# A nanobody against the lectin domain of Drosophila N-acetylgalactosaminyltransferase 6

A phenylalanine on a surface loop was the landmark of this site on the ricin B-type lectin domain of Drosophila melanogaster N-acetylgalactosaminyltransferase 6. All structures and outcomes here were predicted rather than measured, and real binding may differ.

Target: AMGALQNVGNQNLCLDTLGRKKHNKMGMYACADNIKTPQRTQFWELSWKRDLRLRRKKECLDVQIWDANAPVWLWDCHSQGGNQYWYYDYRHKQLKHGTEGRRCLELLPFSQEVVANKCDTDNRFQQWNFG

Starting nanobody: EVQLVESGGRLVRTGGSLRLSCAASGDVSSYAIMGWFRQAPGKEREVVAEIARSPRYRWHADFVKGRFTISRDNAKNTVYLQMNSLKPEDTAVYYCAAVDYESRKTYKIHWGQGTQVTVSS

Modelled complex:
């Protein structure tokens, strides 16, 4: 799958690097029209290696701790799963972290921080339109 | 319609503690996110803390970490802000906020009227 990750809870916002270099936290920015002018900072590919990488780059979403509200980083892709293992549950529209799928990408709506938290299928801020 | 009623703001000395409360009434979704903002004189309103429907999922701004703790009681639809080690810089009007999921495309934020916290030296 490939495209933007638009938050269902706030559909004006997409997962975005904010122009930050790798080894920095992810953010949210206004969703771009990726059909006409693909926005390099918010166009993602879920690879067959089960990592979520910025298109045309070797930079991957990474979660390094397991605490609540764990920061989500842009990191060098290592292709070894673990902290960079993601899959998209299209039924619940959740981007799940780890092989057991216990944590989900989440937008905190007031701070606009992007974090990993325990999956909750009723939390629309954990739901993402991917395409 | 959601109504938010804050209480607990008052004058305290530096180093003191306060607990703010915000009771939500009306038809607030069980999935509503609640939080606290503050606005100091001459500054823009800023987020202090937020809490998900599941009370274990809490976020605090860096300038209050270790000093303030958000919590909630879902049975009462009430959110709290425990404020410890207060500083004069914490002087502000504190606002409660709650997310309303009336639209499937967007959400609406409900605001309280605010409660004044003043920290004297």
């Amino acid at each position: 799958a490939m495209g933007a990750l638009q938050n269902v809870g706030n559909q004006n916002l997409c997962l975005d690097t904010l122009g930050r270099k790798k080894h920095n936290k992810m953010g949210m920015y206004a969703c771009a029209d990726n059909i006409k002018t693909p926005q390099r900072t918010q166009f993602w590919e879920l690879s067959w290696k089960r990592d979520l990488r910025l298109r045309r780059k070797k930079e991957c979403l990474d979660v390094q701790i397991w605490d609540a509200n764990a920061p989500v980083w842009l990191w060098d892709c290592h292709s070894q799963g673990g902290n960079q293992y993601w899959y998209y549950d299209y039924r619940h529209k959740q981007l799940k972290h780890g092989t057991e799928g216990r944590r989900c990408l989440e937008l905190l709506p007031f701070s606009q921080e992007v974090v990993a938290n325990k999956c909750d299928t009723d939390n629309r801020f954990q739901q993402w339109n991917f395409g | 319609e959601v109504q938010l009623v804050e209480s607990g703001g008052r004058l305290v000395r530096t180093g003191g503690s306060l607990r703010l409360s915000c009771a939500a009434s009306g038809d607030v979704s069980s999935y509503a996110i609640m939080g606290w903002f503050r606005q100091a004189p001459g500054k823009e309103r800023e987020v202090v803390a937020e809490i998900a429907r599941s009370p274990r999922y809490r976020w605090h701004a860096d300038f209050v970490k270790g000093r303030f703790t958000i919590s909630r009681d879902n049975a009462k639809n009430t959110v709290y802000l425990q404020m410890n080690s207060l500083k004069p810089e914490d002087t502000a009007v504190y606002y409660c906020a709650a997310v309303d999921y009336e639209s499937r495309k967007t959400y609406k934020i409900h605001w309280g009227q605010g409660t004044q916290v003043t920290v004297s030296s």

Numbering ran sequentially along each chain, not by an antibody scheme, and every mutation was in the binder.

That phenylalanine, the target's Phe110, lay against the nanobody's framework residues Phe37 and Val47 and the base of CDR3. In CDR2, Glu50 hydrogen-bonded to the target's Phe110 backbone and Ser111, while Trp59 covered target Leu108, Ser111 and Glu113. CDR3 also reached a target helix carrying Arg124 and Phe125.

## Around the target's Phe110 loop

Step 1 changed tyrosine 107 and isoleucine 109, both in CDR3, to phenylalanine. The tyrosine had touched target Asn10, Pro109 and Phe125, and the isoleucine Phe110. The variant scored below the start and could not be placed reliably, leaving no contacts to explain why.

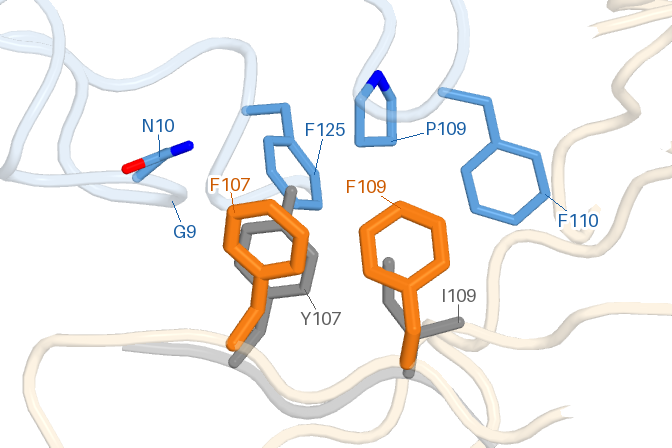
Tyrosine 107 and isoleucine 109 to phenylalanine, with old side chains gray, new ones orange, and target residues including Pro109, Phe110 and Phe125 blue. Dashes in these pictures mark polar contacts in a single prediction; the text follows the consensus of the predictions, so the two can differ.

Step 2 combined glutamate 50 to methionine, at the loop's hydrogen-bonding partner, with tyrosine 107 to isoleucine, beside target Pro109. It was predicted to bind far worse, with no dependable pose. Methionine cannot replace a carboxylate's hydrogen bonds, a plausible cause, though neither mutation was tested alone.

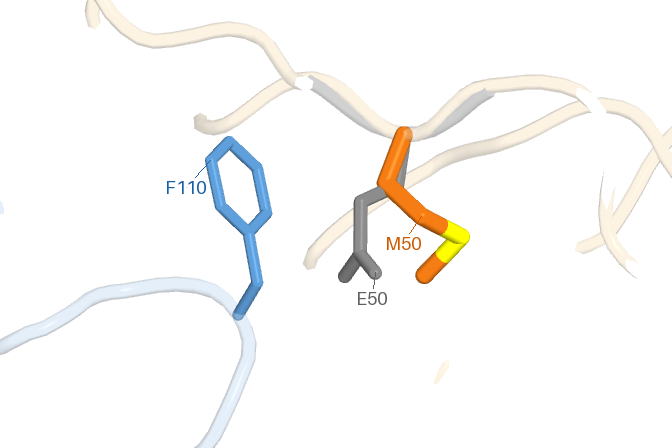
Glutamate 50 to methionine, with target Phe110.

Step 3 changed tyrosine 57 to asparagine, valine 99 to leucine and isoleucine 109 to threonine. In CDR2, Tyr57 had rested on target Ala68, Asn117 and Lys118; in CDR3, Val99 had met Pro109, Phe110 and Phe125, and Ile109 only Phe110. This design outperformed the start in silico and became the incumbent. Leu99 and Thr109 kept those partners, while Asn57 merely grazed target Asn69. The larger leucine may have filled the hydrophobic gap between loop and helix, but its share was not isolated.

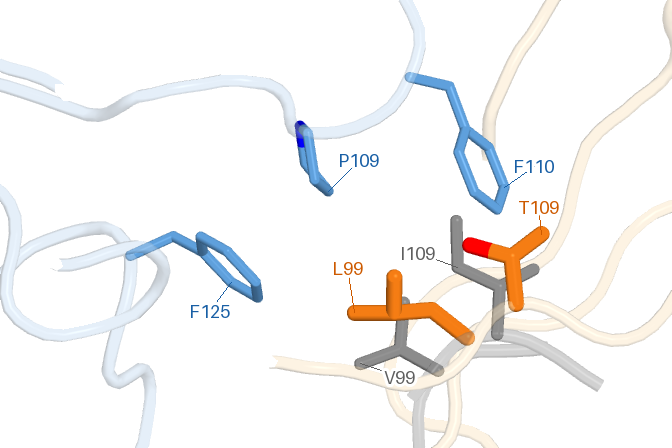
Valine 99 to leucine and isoleucine 109 to threonine, with target Pro109, Phe110 and Phe125.

## CDR1, CDR3 and the space between loop and helix

Step 4 took methionine 34 to tyrosine, at the fringe of target Phe110, along with arginine 104 to serine and lysine 105 to threonine, where the backbone had bonded to target Gln11. The result was inferior by the score. Ser104 bonded to target Arg124 instead, and the binder's Val47 left Phe110, suggesting a shift that loosened central packing.

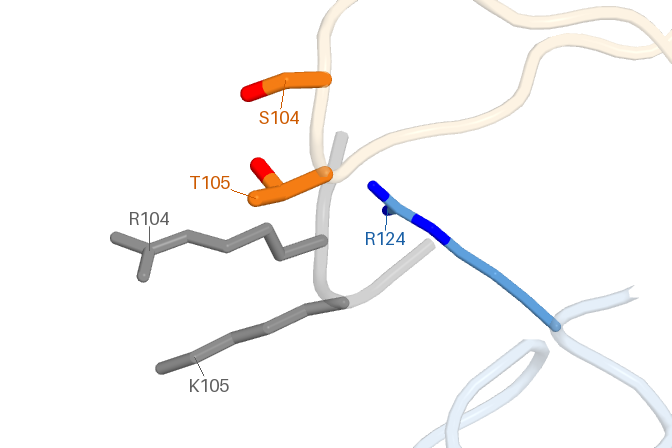
Arginine 104 to serine and lysine 105 to threonine, with target Arg124.

Step 5 changed isoleucine 33 to serine, arginine 58 to threonine and tyrosine 101 to methionine. On the target, Ile33 had touched Pro109 and Phe110, Arg58 had bonded to Asn69, and Tyr101 had leaned on Arg124. The variant scored about level with the incumbent, which stayed. Ser33 still reached the loop, and Thr58 kept the Asn69 bond, which used the binder's backbone. Met101 only brushed target Asp122, a loss that new contacts elsewhere may have offset.

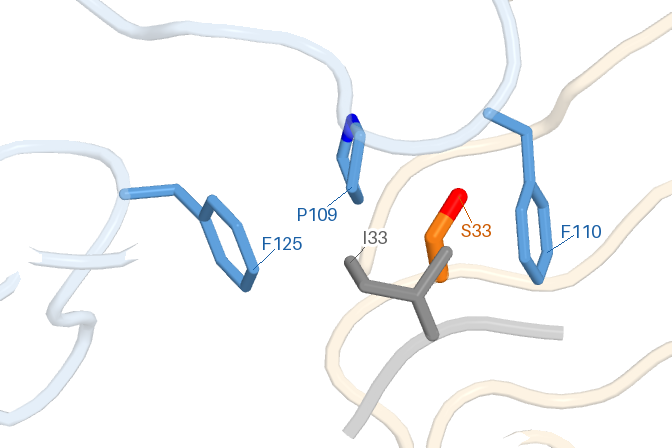
Isoleucine 33 to serine, with target Pro109, Phe110 and Phe125.

In step 6, methionine 34 to lysine and alanine 98 to leucine altered positions that skimmed target Phe110, and tyrosine 101 to aspartate replaced the ring against Arg124. The design underperformed in silico. Asp101 found no lasting partner despite the target arginine's opposite charge, and positions 34 and 98 stayed peripheral. Those two usually face into a nanobody's fold, so internal strain may have contributed.

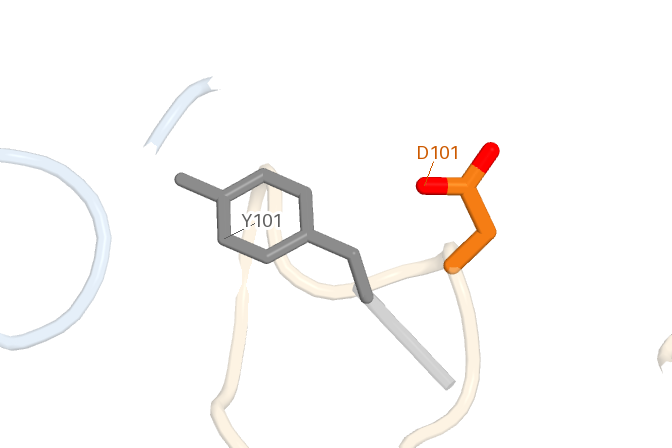
Tyrosine 101 to aspartate, with no target residue near enough to draw.

Step 7 changed alanine 97 to phenylalanine, tyrosine 101 to threonine and lysine 105 to glutamine, whose respective target partners had been Phe110, Arg124 and Gln11. It scored far below the incumbent, and its pose was uncertain. A bulky ring at 97 could have taken the room Phe110 needed.

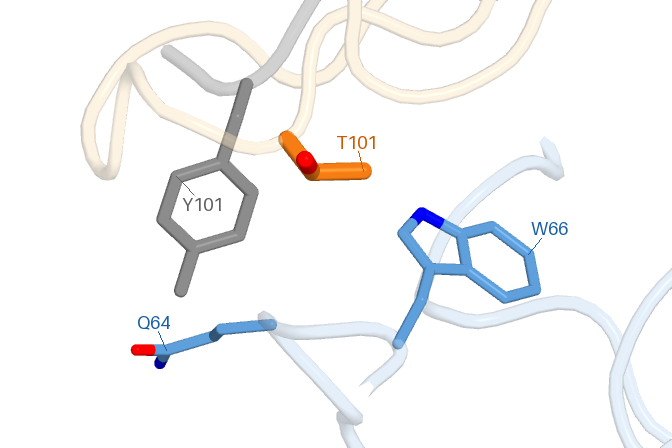
Tyrosine 101 to threonine, with target Gln64 and Trp66.

Step 8 paired arginine 58 to threonine, at the bond to target Asn69, with leucine 99 to glutamine, among target Pro109, Phe110 and Phe125. Predicted binding was worse. Thr58 held its bond, but Gln99 lost Pro109. Since step 5 had tolerated the threonine, the likelier culprit was a polar amide among nonpolar rings.

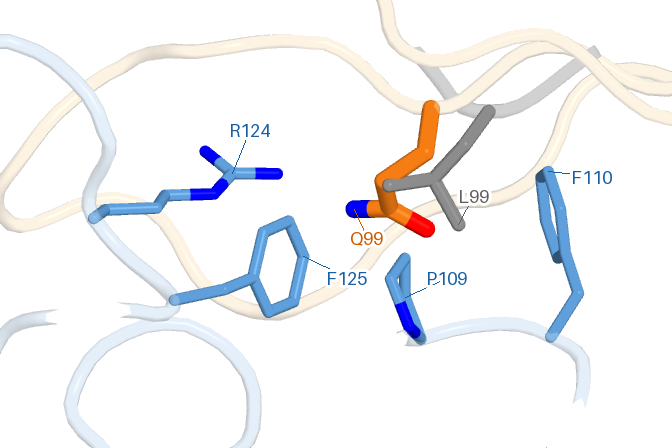
Leucine 99 to glutamine, with target Pro109, Phe110, Arg124 and Phe125.

Step 9 changed glycine 35 to tyrosine, tyrosine 101 to glutamine and arginine 104 to valine. Gly35 had just reached target Phe110, while the others had engaged Arg124 and Gln11. The variant was far inferior by the score and had no trustworthy pose. Crowding of Phe110 by the new ring was again possible, though unproven.

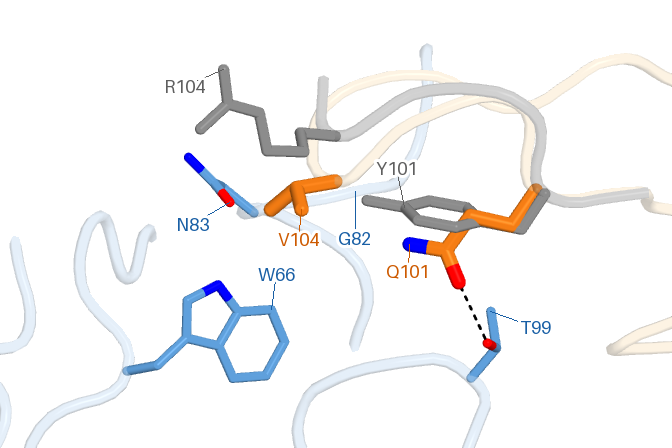
Arginine 104 to valine and tyrosine 101 to glutamine, with target Trp66, Gly82, Asn83 and Thr99.

## CDR2 and the rim of the site

Step 10 made valine 28 to threonine, outside the interface, together with arginine 58 to threonine and tyrosine 101 to arginine, at the contacts with target Asn69 and Arg124. Predicted binding was essentially unchanged, and the incumbent remained. Thr58 kept its bond, and Arg101 lay against Arg124, where packing perhaps balanced the repulsion of like charges.

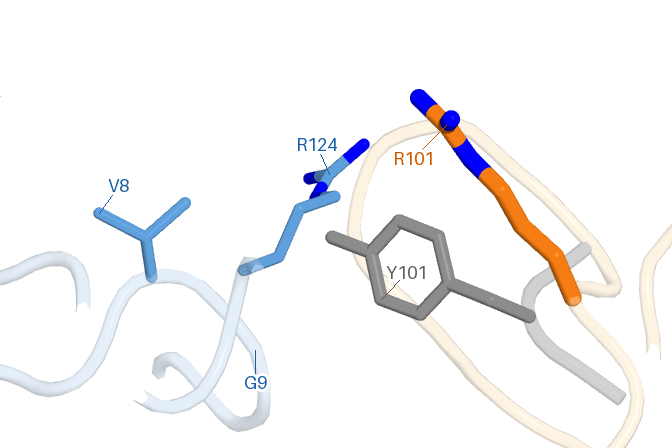
Tyrosine 101 to arginine, with target Val8, Gly9 and Arg124.

Step 11 changed isoleucine 33 to threonine, arginine 53 to lysine and arginine 58 to isoleucine. Ile33 had touched target Pro109 and Phe110, Arg53 had lacked a steady partner, and Arg58 had bonded to target Asn69. The design scored above the incumbent and replaced it. Contacts at the mutated positions were unchanged and did not explain the gain, although the binder's Tyr101 now met target Asn123, and Tyr107 traded target Asn10 for Arg124.

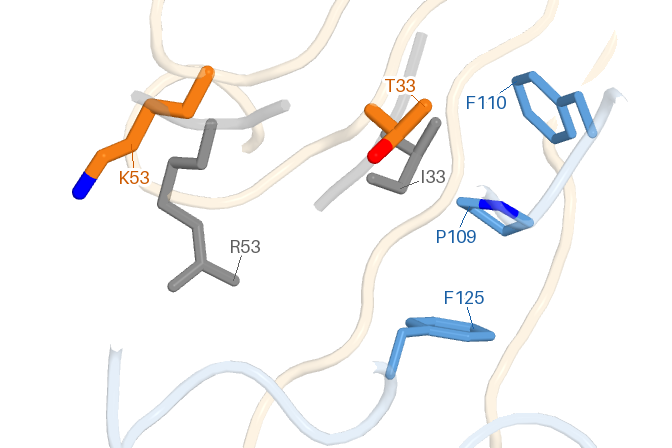
Isoleucine 33 to threonine and arginine 53 to lysine, with target Pro109, Phe110 and Phe125.

Step 12 changed arginine 56 to aspartate and arginine 104 to proline. The former had grazed target Ala68, and the latter no longer had a stable contact. The pair underperformed in silico. Asp56 formed a salt bridge with target Lys118, but the Tyr101 and Tyr107 contacts gained in step 11 disappeared, which may have outweighed it.

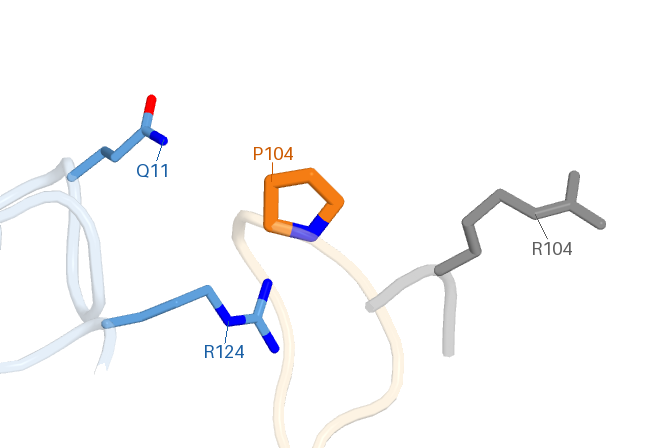
Arginine 104 to proline, with target Gln11 and Arg124.

Step 13 repeated arginine 104 to proline alongside valine 28 to threonine and alanine 52 to glycine, all at positions without steady target contacts. It roughly matched the incumbent's score and was not kept. The backbone of Pro104 bonded to target Arg124. Proline thus seemed tolerable, turning suspicion for step 12 toward Asp56 or the combination.

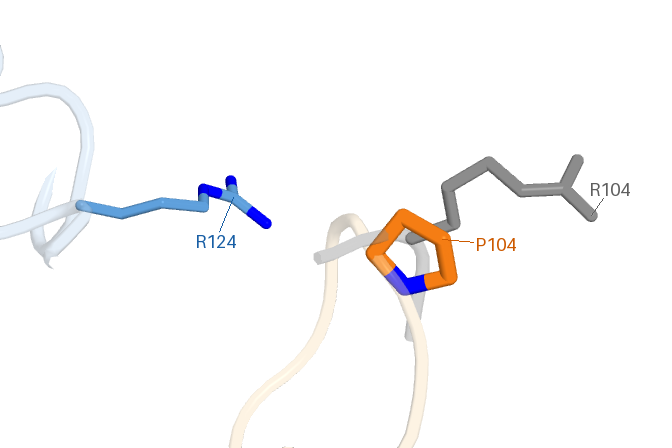
Arginine 104 to proline, with target Arg124.

## CDR3 and the target's Arg124

Step 14 changed tyrosine 31 to histidine and tyrosine 101 to isoleucine. Tyr31 had no persistent partner by then, whereas Tyr101 had rested on target Asn123 and Phe125. The variant was predicted to bind better and became the incumbent. Ile101 retained that packing, and the backbone of Asp100, Ile101 and Glu102 now hydrogen-bonded to target Arg124, with Ser103 bonding to the target's Asp122 backbone. His31 remained unengaged, so the compact, branched isoleucine may have let CDR3 settle against the helix, although it was never tested alone.

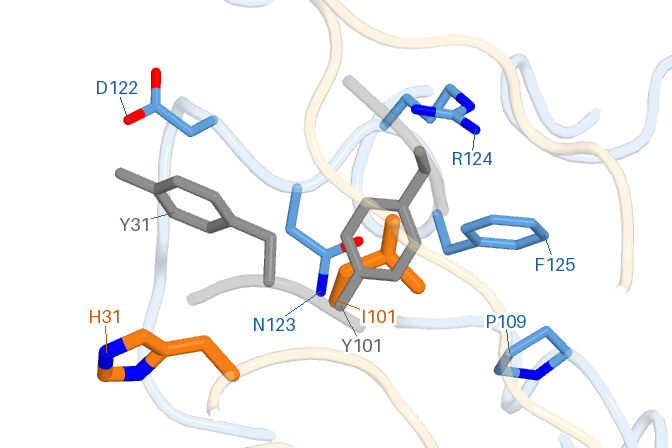
Tyrosine 101 to isoleucine and tyrosine 31 to histidine, with target Asp122, Asn123, Arg124 and Phe125.

Step 15 changed asparagine 57 to serine, isoleucine 101 to arginine and glutamate 102 to tyrosine. Asn57 had hydrogen-bonded to target Asn117, and the other two to Arg124. This design underperformed heavily in silico. Ser57 lost its bond, Arg101 sat near the like-charged Arg124, and CDR3's backbone network vanished, along with Arg104's salt bridge to target Asp122. Step 10 had tolerated arginine at 101, so the lost network seemed a better explanation than repulsion alone.

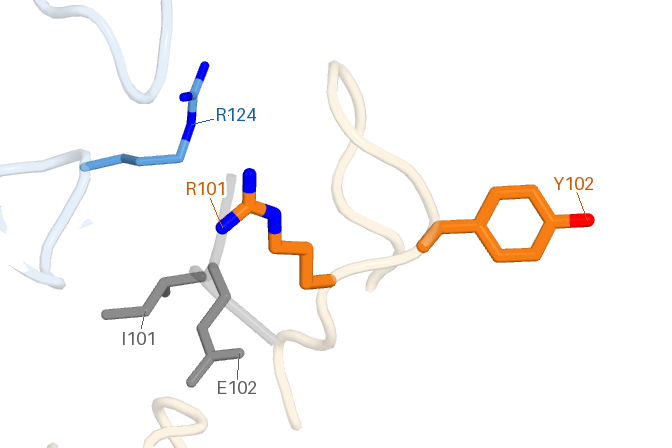
Isoleucine 101 to arginine and glutamate 102 to tyrosine, with target Arg124.

Step 16 changed isoleucine 58 to threonine, aspartate 100 to glutamate and glutamate 102 to tyrosine. Through their backbones, Ile58 had bonded to target Asn69 and both acidic residues to Arg124. It scored far below the incumbent. Thr58 held on, but binder positions 100 to 102 all lost their bonds to Arg124. The original side chains probably helped shape the loop, and Tyr102, shared with step 15, was a suspect.

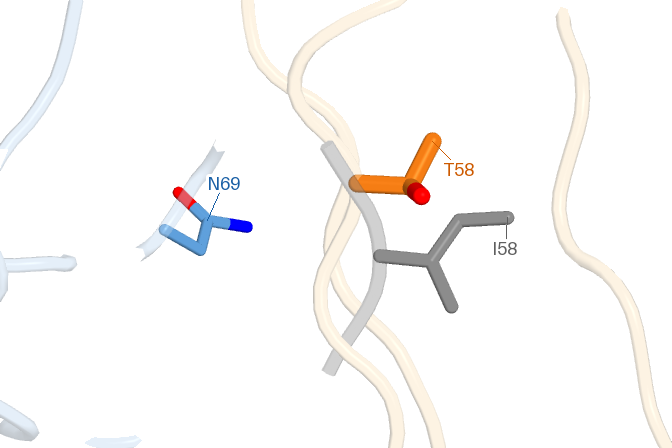
Isoleucine 58 to threonine, with target Asn69.

## The whole interface

The best design came from step 14 and carried the mutations of steps 3, 11 and 14. It was predicted to bind far better than the start, with a confidently modelled interface.

Final nanobody: EVQLVESGGRLVRTGGSLRLSCAASGDVSSHATMGWFRQAPGKEREVVAEIAKSPRNIWHADFVKGRFTISRDNAKNTVYLQMNSLKPEDTAVYYCAALDIESRKTYKTHWGQGTQVTVSS

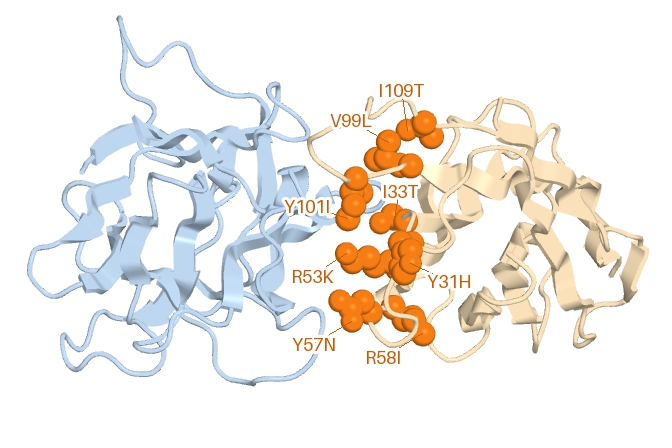
The final complex, with the target pale blue, the binder pale orange and side chains that differ from the start as orange spheres.

The predictions favored a binder that enclosed the target's Phe110 with Phe37, Val47, a small Ala97 and a nonpolar Leu99, with threonines accepted at 33 and 109. They also favored keeping Glu50 to hydrogen-bond that loop, with Trp59 alongside, though Trp59, Phe37 and Val47 were never varied. At the helix, they preferred Ile101 between Asp100 and Glu102, presenting backbone to the target's Arg124. Binder position 58 kept its backbone bond with every side chain tried in a reliable pose. Judging from combined mutations, the things to avoid were aromatic bulk at 35, 97 or 109, a polar residue at 99, loss of the carboxylate at 50, and tyrosine at 102.